Client: What part of the target does this minibinder cover?

Consultant: It lies across several strands, their neighbouring loops and a stretch of helix on the aspartate/glutamate leucyltransferase from Pseudomonas, a surface that mixes aromatic, polar and acidic side chains. Every structure and binding effect here is computed rather than measured.

Client: The target sequence is: MTELARLKFYATQPHSCSYLPEEQATTLFLDPSQPMDVHVYADLSEMGFRRSGDHLYRPHCQHCNACVPARIPVAQFTPDRQQKRIFKRNADLQVRPAKPQFSEEYFDLYQRYIEQRHADGDMYPPSRDQFATFLVRDLPFSRFYEFRLEGQLVAIAVTDLLPNGLSAVYTFYEPEEERRSLGRFAILWQINEARRLGLEAVYLGYWIKNCKKMNYKTQYRPIELLVNQRWVVLS

The 76-residue starting binder, which has no reliably predicted position on the target, is: RRLTAAEAFEYFQGKNPAFARRFARFIPGIEYDPEERRFVRDERATEEEFQRKLKRLKSLFYFLLRLGILKEFLNQ

Computed backbone of the complex, before any changes:
């Protein structure tokens, strides 16, 4: 039983917010000198921490509350008509788990994804070293879920299997398969996988308050948001 | 042109010895050599141990360098 009060945390100096360019952000991160304990990770995920590479972190902004942790309670989740259509549209995909590892096949997909969809983001420019450092970590709870169409790789969901649920760390997919809605399918698939595993939730990272594009992305119902240290249900 | 994370790491390792020395303290068993301007093995560590620790140090540097949210909400 890990006592959170004994954990050591560091806070960064203020830096530019990746989501709201006019805001200053501060990031709280767990002491990096110790290996990541899955039970510490699970407990911190309940407090809004996420994993990036080998590090557990959360937003810690003095004047901005825009980054709101979100999770899907999988037992209560009900797909809407569009989500059911997405399931049918992707019924021809085979999904299997793999250990996080580097391959040129994985990196080629990642590179197309970043260059075609996220060239303005923090992951640009893509490189093999960056890919390995952020996503290919030797962590026993981490998985690459491969989504394949007749052997062709079309998506990777980087997912951590925690005692309290699945954490959707990062998903990258074939940008030319727009009609498949692979990003949304990956989340829907993880909801079903969490349910199959008897887990309670899928942790999605942060919903961005005051970003209209992100507001419409809370289309999974119900969804829970961490507000004032309590998970609040939106139906 | 934006630097890759590896280019940025080499820049700070060679150009900012005070930062590099303080930074090494996050990962026990790594030392910083100010004359060679590089991270070096603690004399008690094996080369394999050193390489693992250097990877952890680079991971921390890359994380701090890219301090925005690496994870968006999944593309939905």
């Amino acid at each position: 039983m890990t006592e959170l009060a004994r954990l050591k945390f560091y806070a960064t100096q203020p830096h530019s917010c990746s989501y709201l360019p006019e805001e200053q952000a501060t990031t709280l991160f767990l002491d990096p000198s110790q290996p990541m304990d899955v039970h510490v990770y699970a407990d911190l995920s309940e407090m809004g921490f996420r994993r990036s590479g080998d590090h557990l972190y959360r937003p810690h902004c003095q004047h901005c509350n825009a980054c709101v942790p979100a999770r899907i309670p999988v037992a209560q989740f009900t797909p809407d008509r569009q989500q059911k259509r997405i399931f049918k549209r992707n019924a021809d995909l085979q999904v299997r788990p793999a250990k996080p590892q580097f391959s040129e096949e994985y990196f080629d997909l990642y590179q197309r994804y970043i260059e075609q969809r996220h060239a303005d983001g923090d992951m640009y420019p893509p490189s093999r070293d960056q890919f390995a450092t952020f996503l290919v970590r030797d962590l026993p709870f981490s998985r690459f879920y491969e989504f394949r169409l007749e052997g062709q790789l079309v998506a990777i969901a980087v997912t951590d299997l925690l005692p309290n649920g699945l954490s959707a760390v990062y998903t990258f997919y074939e940008p030319e398969e727009e009609r498949r809605s692979l990003g949304r399918f990956a989340i829907l698939w993880q909801i079903n996988e969490a349910r199959r595993l008897g887990l309670e939730a899928v942790y999605l990272g942060y919903w961005i308050k005051n970003c209209k594009k992100m507001n419409y992305k809370t289309q999974y119902r119900p969804i829970e948001l961490l507000v004032n240290q309590r998970w609040v249900v939106l139906s | 042109r934006r630097l890759t994370a590896a280019e940025a790491f080499e820049y700070f390792q060679g150009k900012n010895p005070a930062f590099a020395r303080r930074f090494a303290r996050f990962i026990p068993g790594i030392e910083y050599d100010p004359e060679e301007r590089r991270f070096v093995r603690d004399e008690r560590a094996t080369e394999e141990e050193f390489q693992r620790k250097l990877k952890r140090l680079k991971s921390l540097f890359y994380f701090l360098l890219r301090l925005g949210i690496l994870k968006e909400f999944l593309n939905q």

What does I69L, in the binder's fourth helix, do?

Consultant: It is expected to leave affinity about the same. Neither isomer gives a dependable pose, so there are no contacts to compare. The starting design remains the current lead.

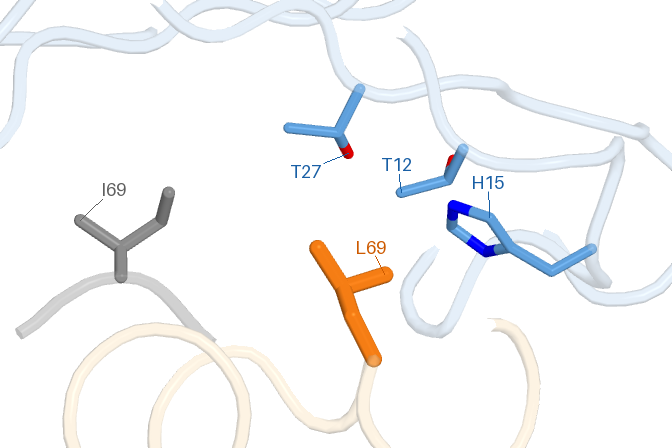
I69L near target Thr12, His15 and Thr27, with the old binder laid onto the new pose, the old side chain gray, the new one orange and target residues blue. These views use one predicted model apiece and draw its polar contacts as dashes; only those that persist from model to model count as bonds in the text.

Client: And E72K, in the same helix?

Consultant: That substitution is expected to enhance affinity, and the candidate becomes the current lead. The binder now takes a defined pose, although Lys72 makes no consistent contact with the target. Reversing the charge might suit the site's acidic residues, but no direct interaction explains the gain.

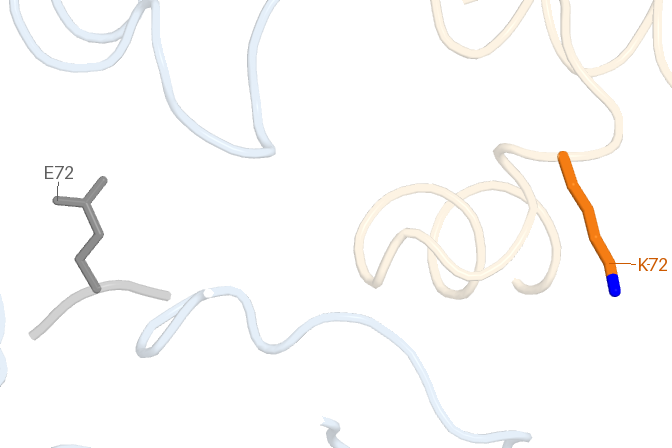
E72K, with the old binder laid onto the new pose and no target residue near enough to draw.

Client: How does Y62K, in the third helix, fare?

Consultant: It is expected to reduce affinity sharply. Binder Tyr62 hydrogen-bonds to target Asp129 and rests against that residue, Thr133 and Phe134. With lysine, the pose becomes uncertain. Lysine could in principle pair with aspartate, but its flexible chain probably cannot replace a broad ring.

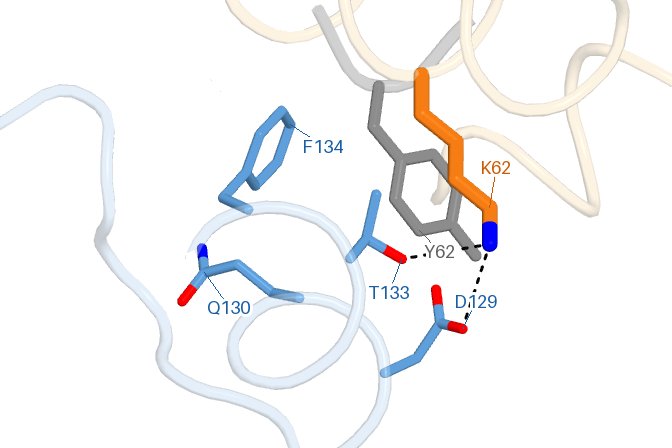
Y62K beside target Asp129, Gln130, Thr133 and Phe134.

Client: What about I27L, in a loop, together with R56H in the third helix?

Consultant: A large reduction in affinity is expected. In the current lead, Ile27 just grazes target Pro32, while Arg56 hydrogen-bonds to that proline's backbone. The candidate has no settled placement. Histidine may be too short to make the bond, but the two substitutions cannot be judged separately.

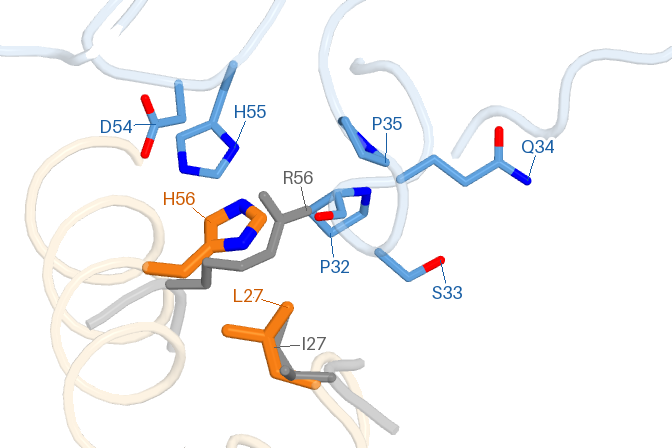
I27L and R56H, with target residues including Pro32, Ser33 and Gln34.

Client: Suppose the third helix takes R66T.

Consultant: Expect greatly reduced affinity. Binder Arg66 forms a salt bridge with target Asp122, hydrogen-bonds to Ser52 and lies against Asp122, Met123 and Phe134. Threonine has neither the charge nor the reach, which plausibly explains why the pose is no longer well defined.

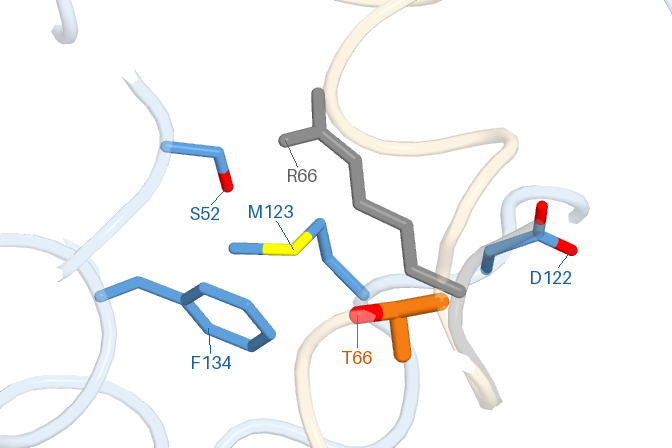
R66T among target Ser52, Asp122, Met123 and Phe134.

Client: What happens with T4L, in the loop near the binder's amino terminus?

Consultant: This candidate is expected to reduce affinity. Thr4 touches target Ser127, and with leucine no trustworthy pose emerges. A small polar side chain may suit that polar neighbour better, though one contact is thin evidence.

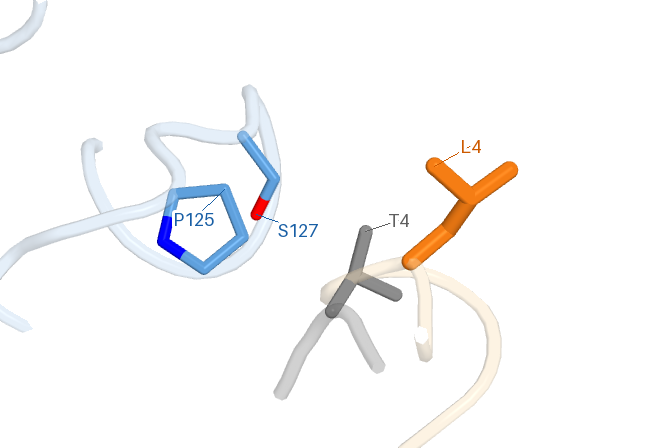
T4L near target Pro125 and Ser127.

Client: And Y62F with L67R, both in the third helix?

Consultant: Together they are expected to reduce affinity severely. Phenylalanine lacks the hydroxyl that Tyr62 offers target Asp129. Binder Leu67 sits against target Thr27 and has a backbone hydrogen bond to His15, and arginine brings length and charge to that spot. Either change could be why this candidate has no clear pose.

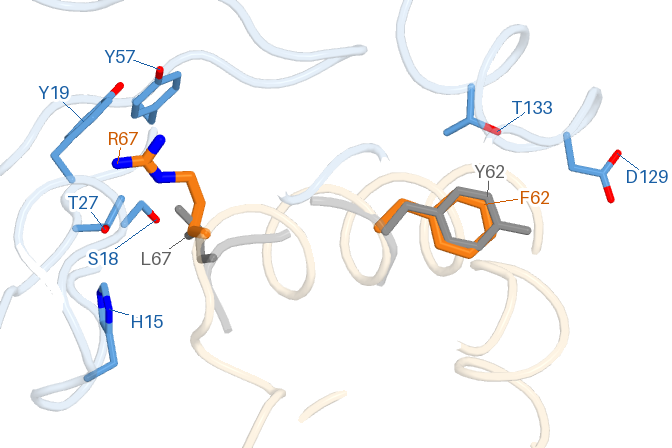
Y62F and L67R, with target residues including His15, Thr27, Asp129 and Thr133.

Client: How about R56F alone?

Consultant: Reduced affinity is expected here. Phe56 leans on target Pro32 and Ser33, replacing arginine's hydrogen bond to the Pro32 backbone. Elsewhere, binder Thr4 gains contact with target Pro125, and binder Arg66 and Leu67 gain backbone-mediated hydrogen bonds to target Ser52 and Ser18, respectively. However, binder Phe26 and Leu60 lose target Pro32, and binder Ser59 loses its bond to target Asp54. The ring seems to shift the interface at a net cost.

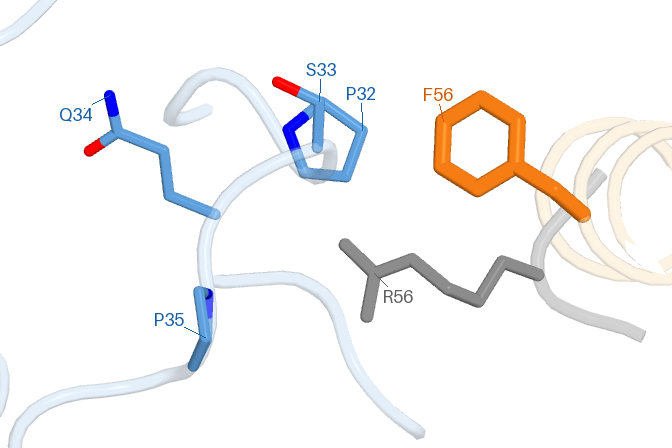
R56F beside target Pro32, Ser33, Gln34 and Pro35.

Client: What does Y62Q give?

Consultant: It is expected to reduce affinity a great deal. Tyrosine's contacts with target Asp129, Thr133 and Phe134 give way to an unresolved pose. Glutamine can form hydrogen bonds, so polarity alone appears insufficient here. The current lead still carries only E72K.

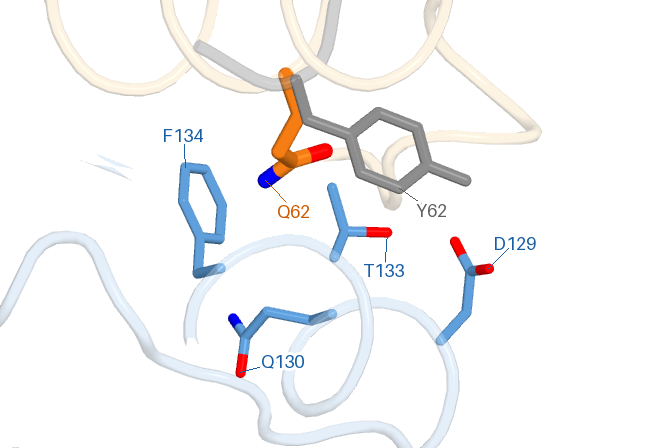
Y62Q with target Asp129, Gln130, Thr133 and Phe134.

Client: What about L54F in the third helix with I69V in the fourth?

Consultant: The pair is expected to enhance affinity, and both join the current lead. Binder position 54 has no persistent target contact with either side chain, and Val69 touches target Thr12 and His15 just as Ile69 does. Valine might fit more comfortably, or phenylalanine might improve the binder's own packing, but the contacts single out neither.

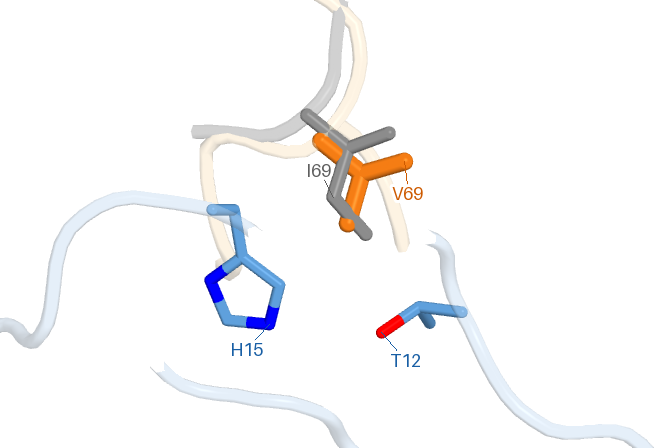
I69V against target Thr12 and His15.

Client: And Y62L on that background?

Consultant: Leucine is expected to reduce affinity substantially. It keeps contact with target Thr133 and Phe134, but loses both the hydrogen bond and the packing with Asp129. Taken with the lysine and glutamine candidates, this suggests that the site favors a nonpolar surface and a hydrogen-bond donor together, as tyrosine provides.

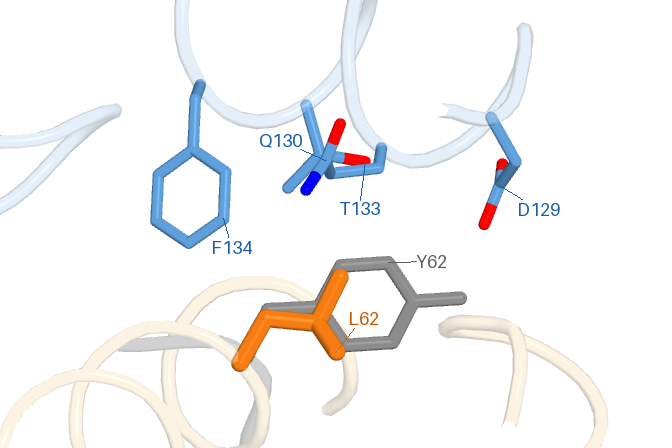
Y62L alongside target Asp129, Gln130, Thr133 and Phe134.

Client: How does F26L, in the second helix, compare?

Consultant: Enhanced affinity is expected, so it is carried forward. Phe26 touches target Tyr10 and Pro32, whereas Leu26 touches only Tyr10. The smaller side chain may settle better against that ring, although the lost contact does not itself explain an improvement.

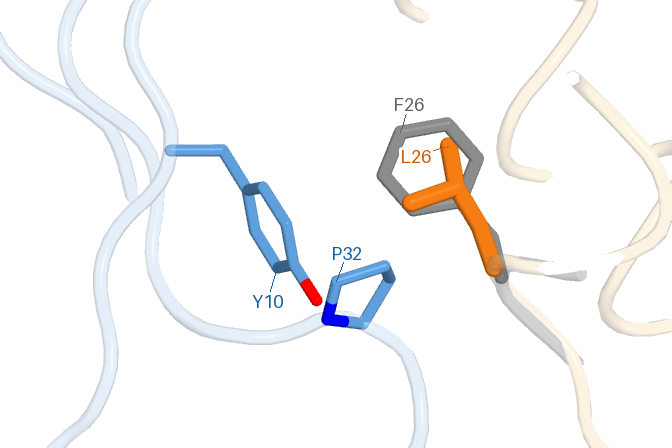
F26L near target Tyr10 and Pro32.

Client: And F23L, in the same helix?

Consultant: It too is expected to enhance affinity, and it enters the current lead. Neither residue at position 23 steadily engages the target, and binder Leu64 loses its contact with target Phe29. The benefit may be indirect, perhaps through how the binder's helices fit together.

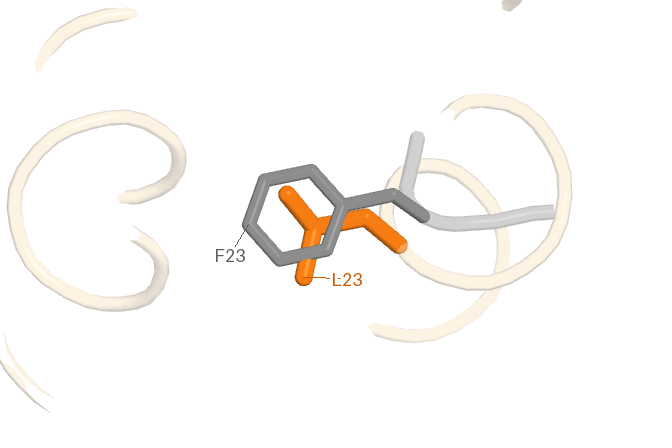
F23L, with no target residue close enough to show.

Client: What follows from R66P?

Consultant: A steep reduction in affinity is expected. Arginine's salt bridge to target Asp122, bond to Ser52 and packing against Met123 and Phe134 are removed, and the binder cannot be placed reliably. Proline may also distort the helix, but threonine fares badly too, so losing arginine could be enough.

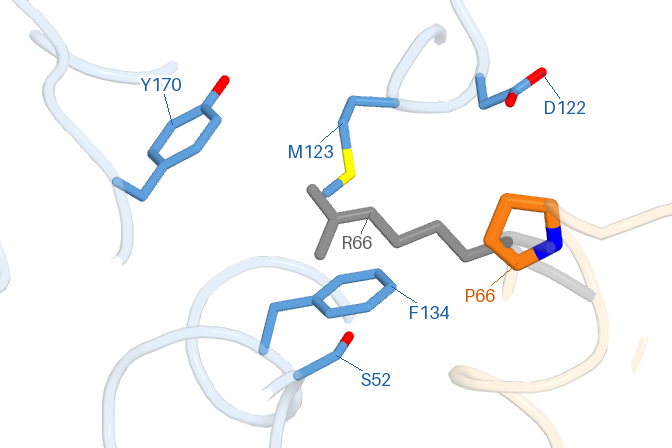
R66P among target Ser52, Asp122, Met123, Phe134 and Tyr170.

Client: What about L67Y?

Consultant: That is expected to reduce affinity markedly. Leu67 nestles against target Thr27, while tyrosine leaves the pose in doubt. Space is probably limited there, which would also fit the candidate containing L67R, though that one includes another substitution.

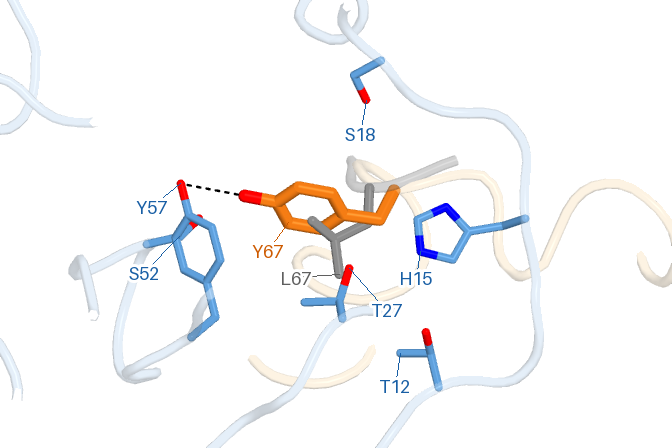
L67Y, with target residues including His15, Ser18, Thr27 and Tyr57.

Client: And L26V combined with V69S?

Consultant: This candidate is expected to reduce affinity heavily. Val26 keeps target Tyr10 and adds Pro32, Ser69 still touches target Thr12 and His15, and binder Leu60 and Leu64 gain target Phe29. But binder Ile27 loses target Pro32, and binder Ser59 loses its side-chain and backbone hydrogen bonding to target His55. Those losses may outweigh the new packing. Valine is also a poorer helix former than leucine, and serine offers less nonpolar surface than valine, so either substitution could be responsible.

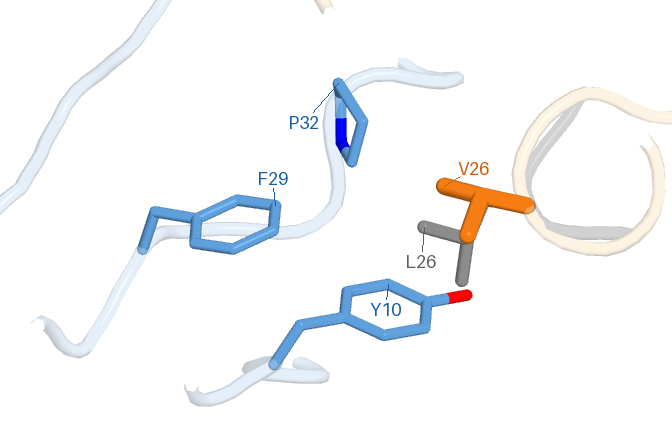
L26V beside target Tyr10, Phe29 and Pro32.

Client: Which design comes out best overall?

Consultant: The one carrying F23L, F26L, L54F, I69V and E72K, which together are expected to enhance affinity greatly over the start. Its interface is predicted with confidence, and its sequence is: RRLTAAEAFEYFQGKNPAFARRLARLIPGIEYDPEERRFVRDERATEEEFQRKFKRLKSLFYFLLRLGVLKKFLNQ

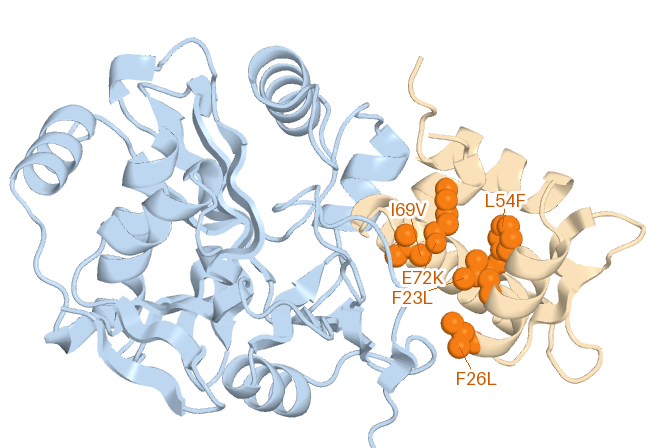
The whole final complex, with the target pale blue, the binder pale orange and side chains that differ from the start as orange spheres.

Client: So what does this target want from a binder?

Consultant: The predictions favor an interface carried by the binder's third helix. Tyr62 supplies a ring for target Thr133 and Phe134 and a hydroxyl for Asp129. Arg66 provides a long, positive side chain for target Asp122 and Ser52, Arg56 donates hydrogen bonds to the target backbone at Pro32 and Gln34, and Leu67 offers moderate nonpolar bulk against target Thr27.

Other binder residues make contacts but are never varied. Ser59 bonds to target Asp54 and His55, Leu60 meets target Pro32 and His55, Phe63 sits among target Phe29, Ser52, His55 and Tyr57, and Arg2 reaches the target backbone at Gly121 and Tyr124.

Around that core, the favored design has aliphatic side chains, with Leu26 on target Tyr10, Ile27 on target Pro32 and Val69 on target Thr12 and His15, and it keeps the small polar Thr4. Leu23 and Lys72 are predicted to help without steady target contact. The predictions argue against replacing Tyr62 or Arg66, enlarging Leu67, or trading the third helix's hydrogen bonds for extra nonpolar contact.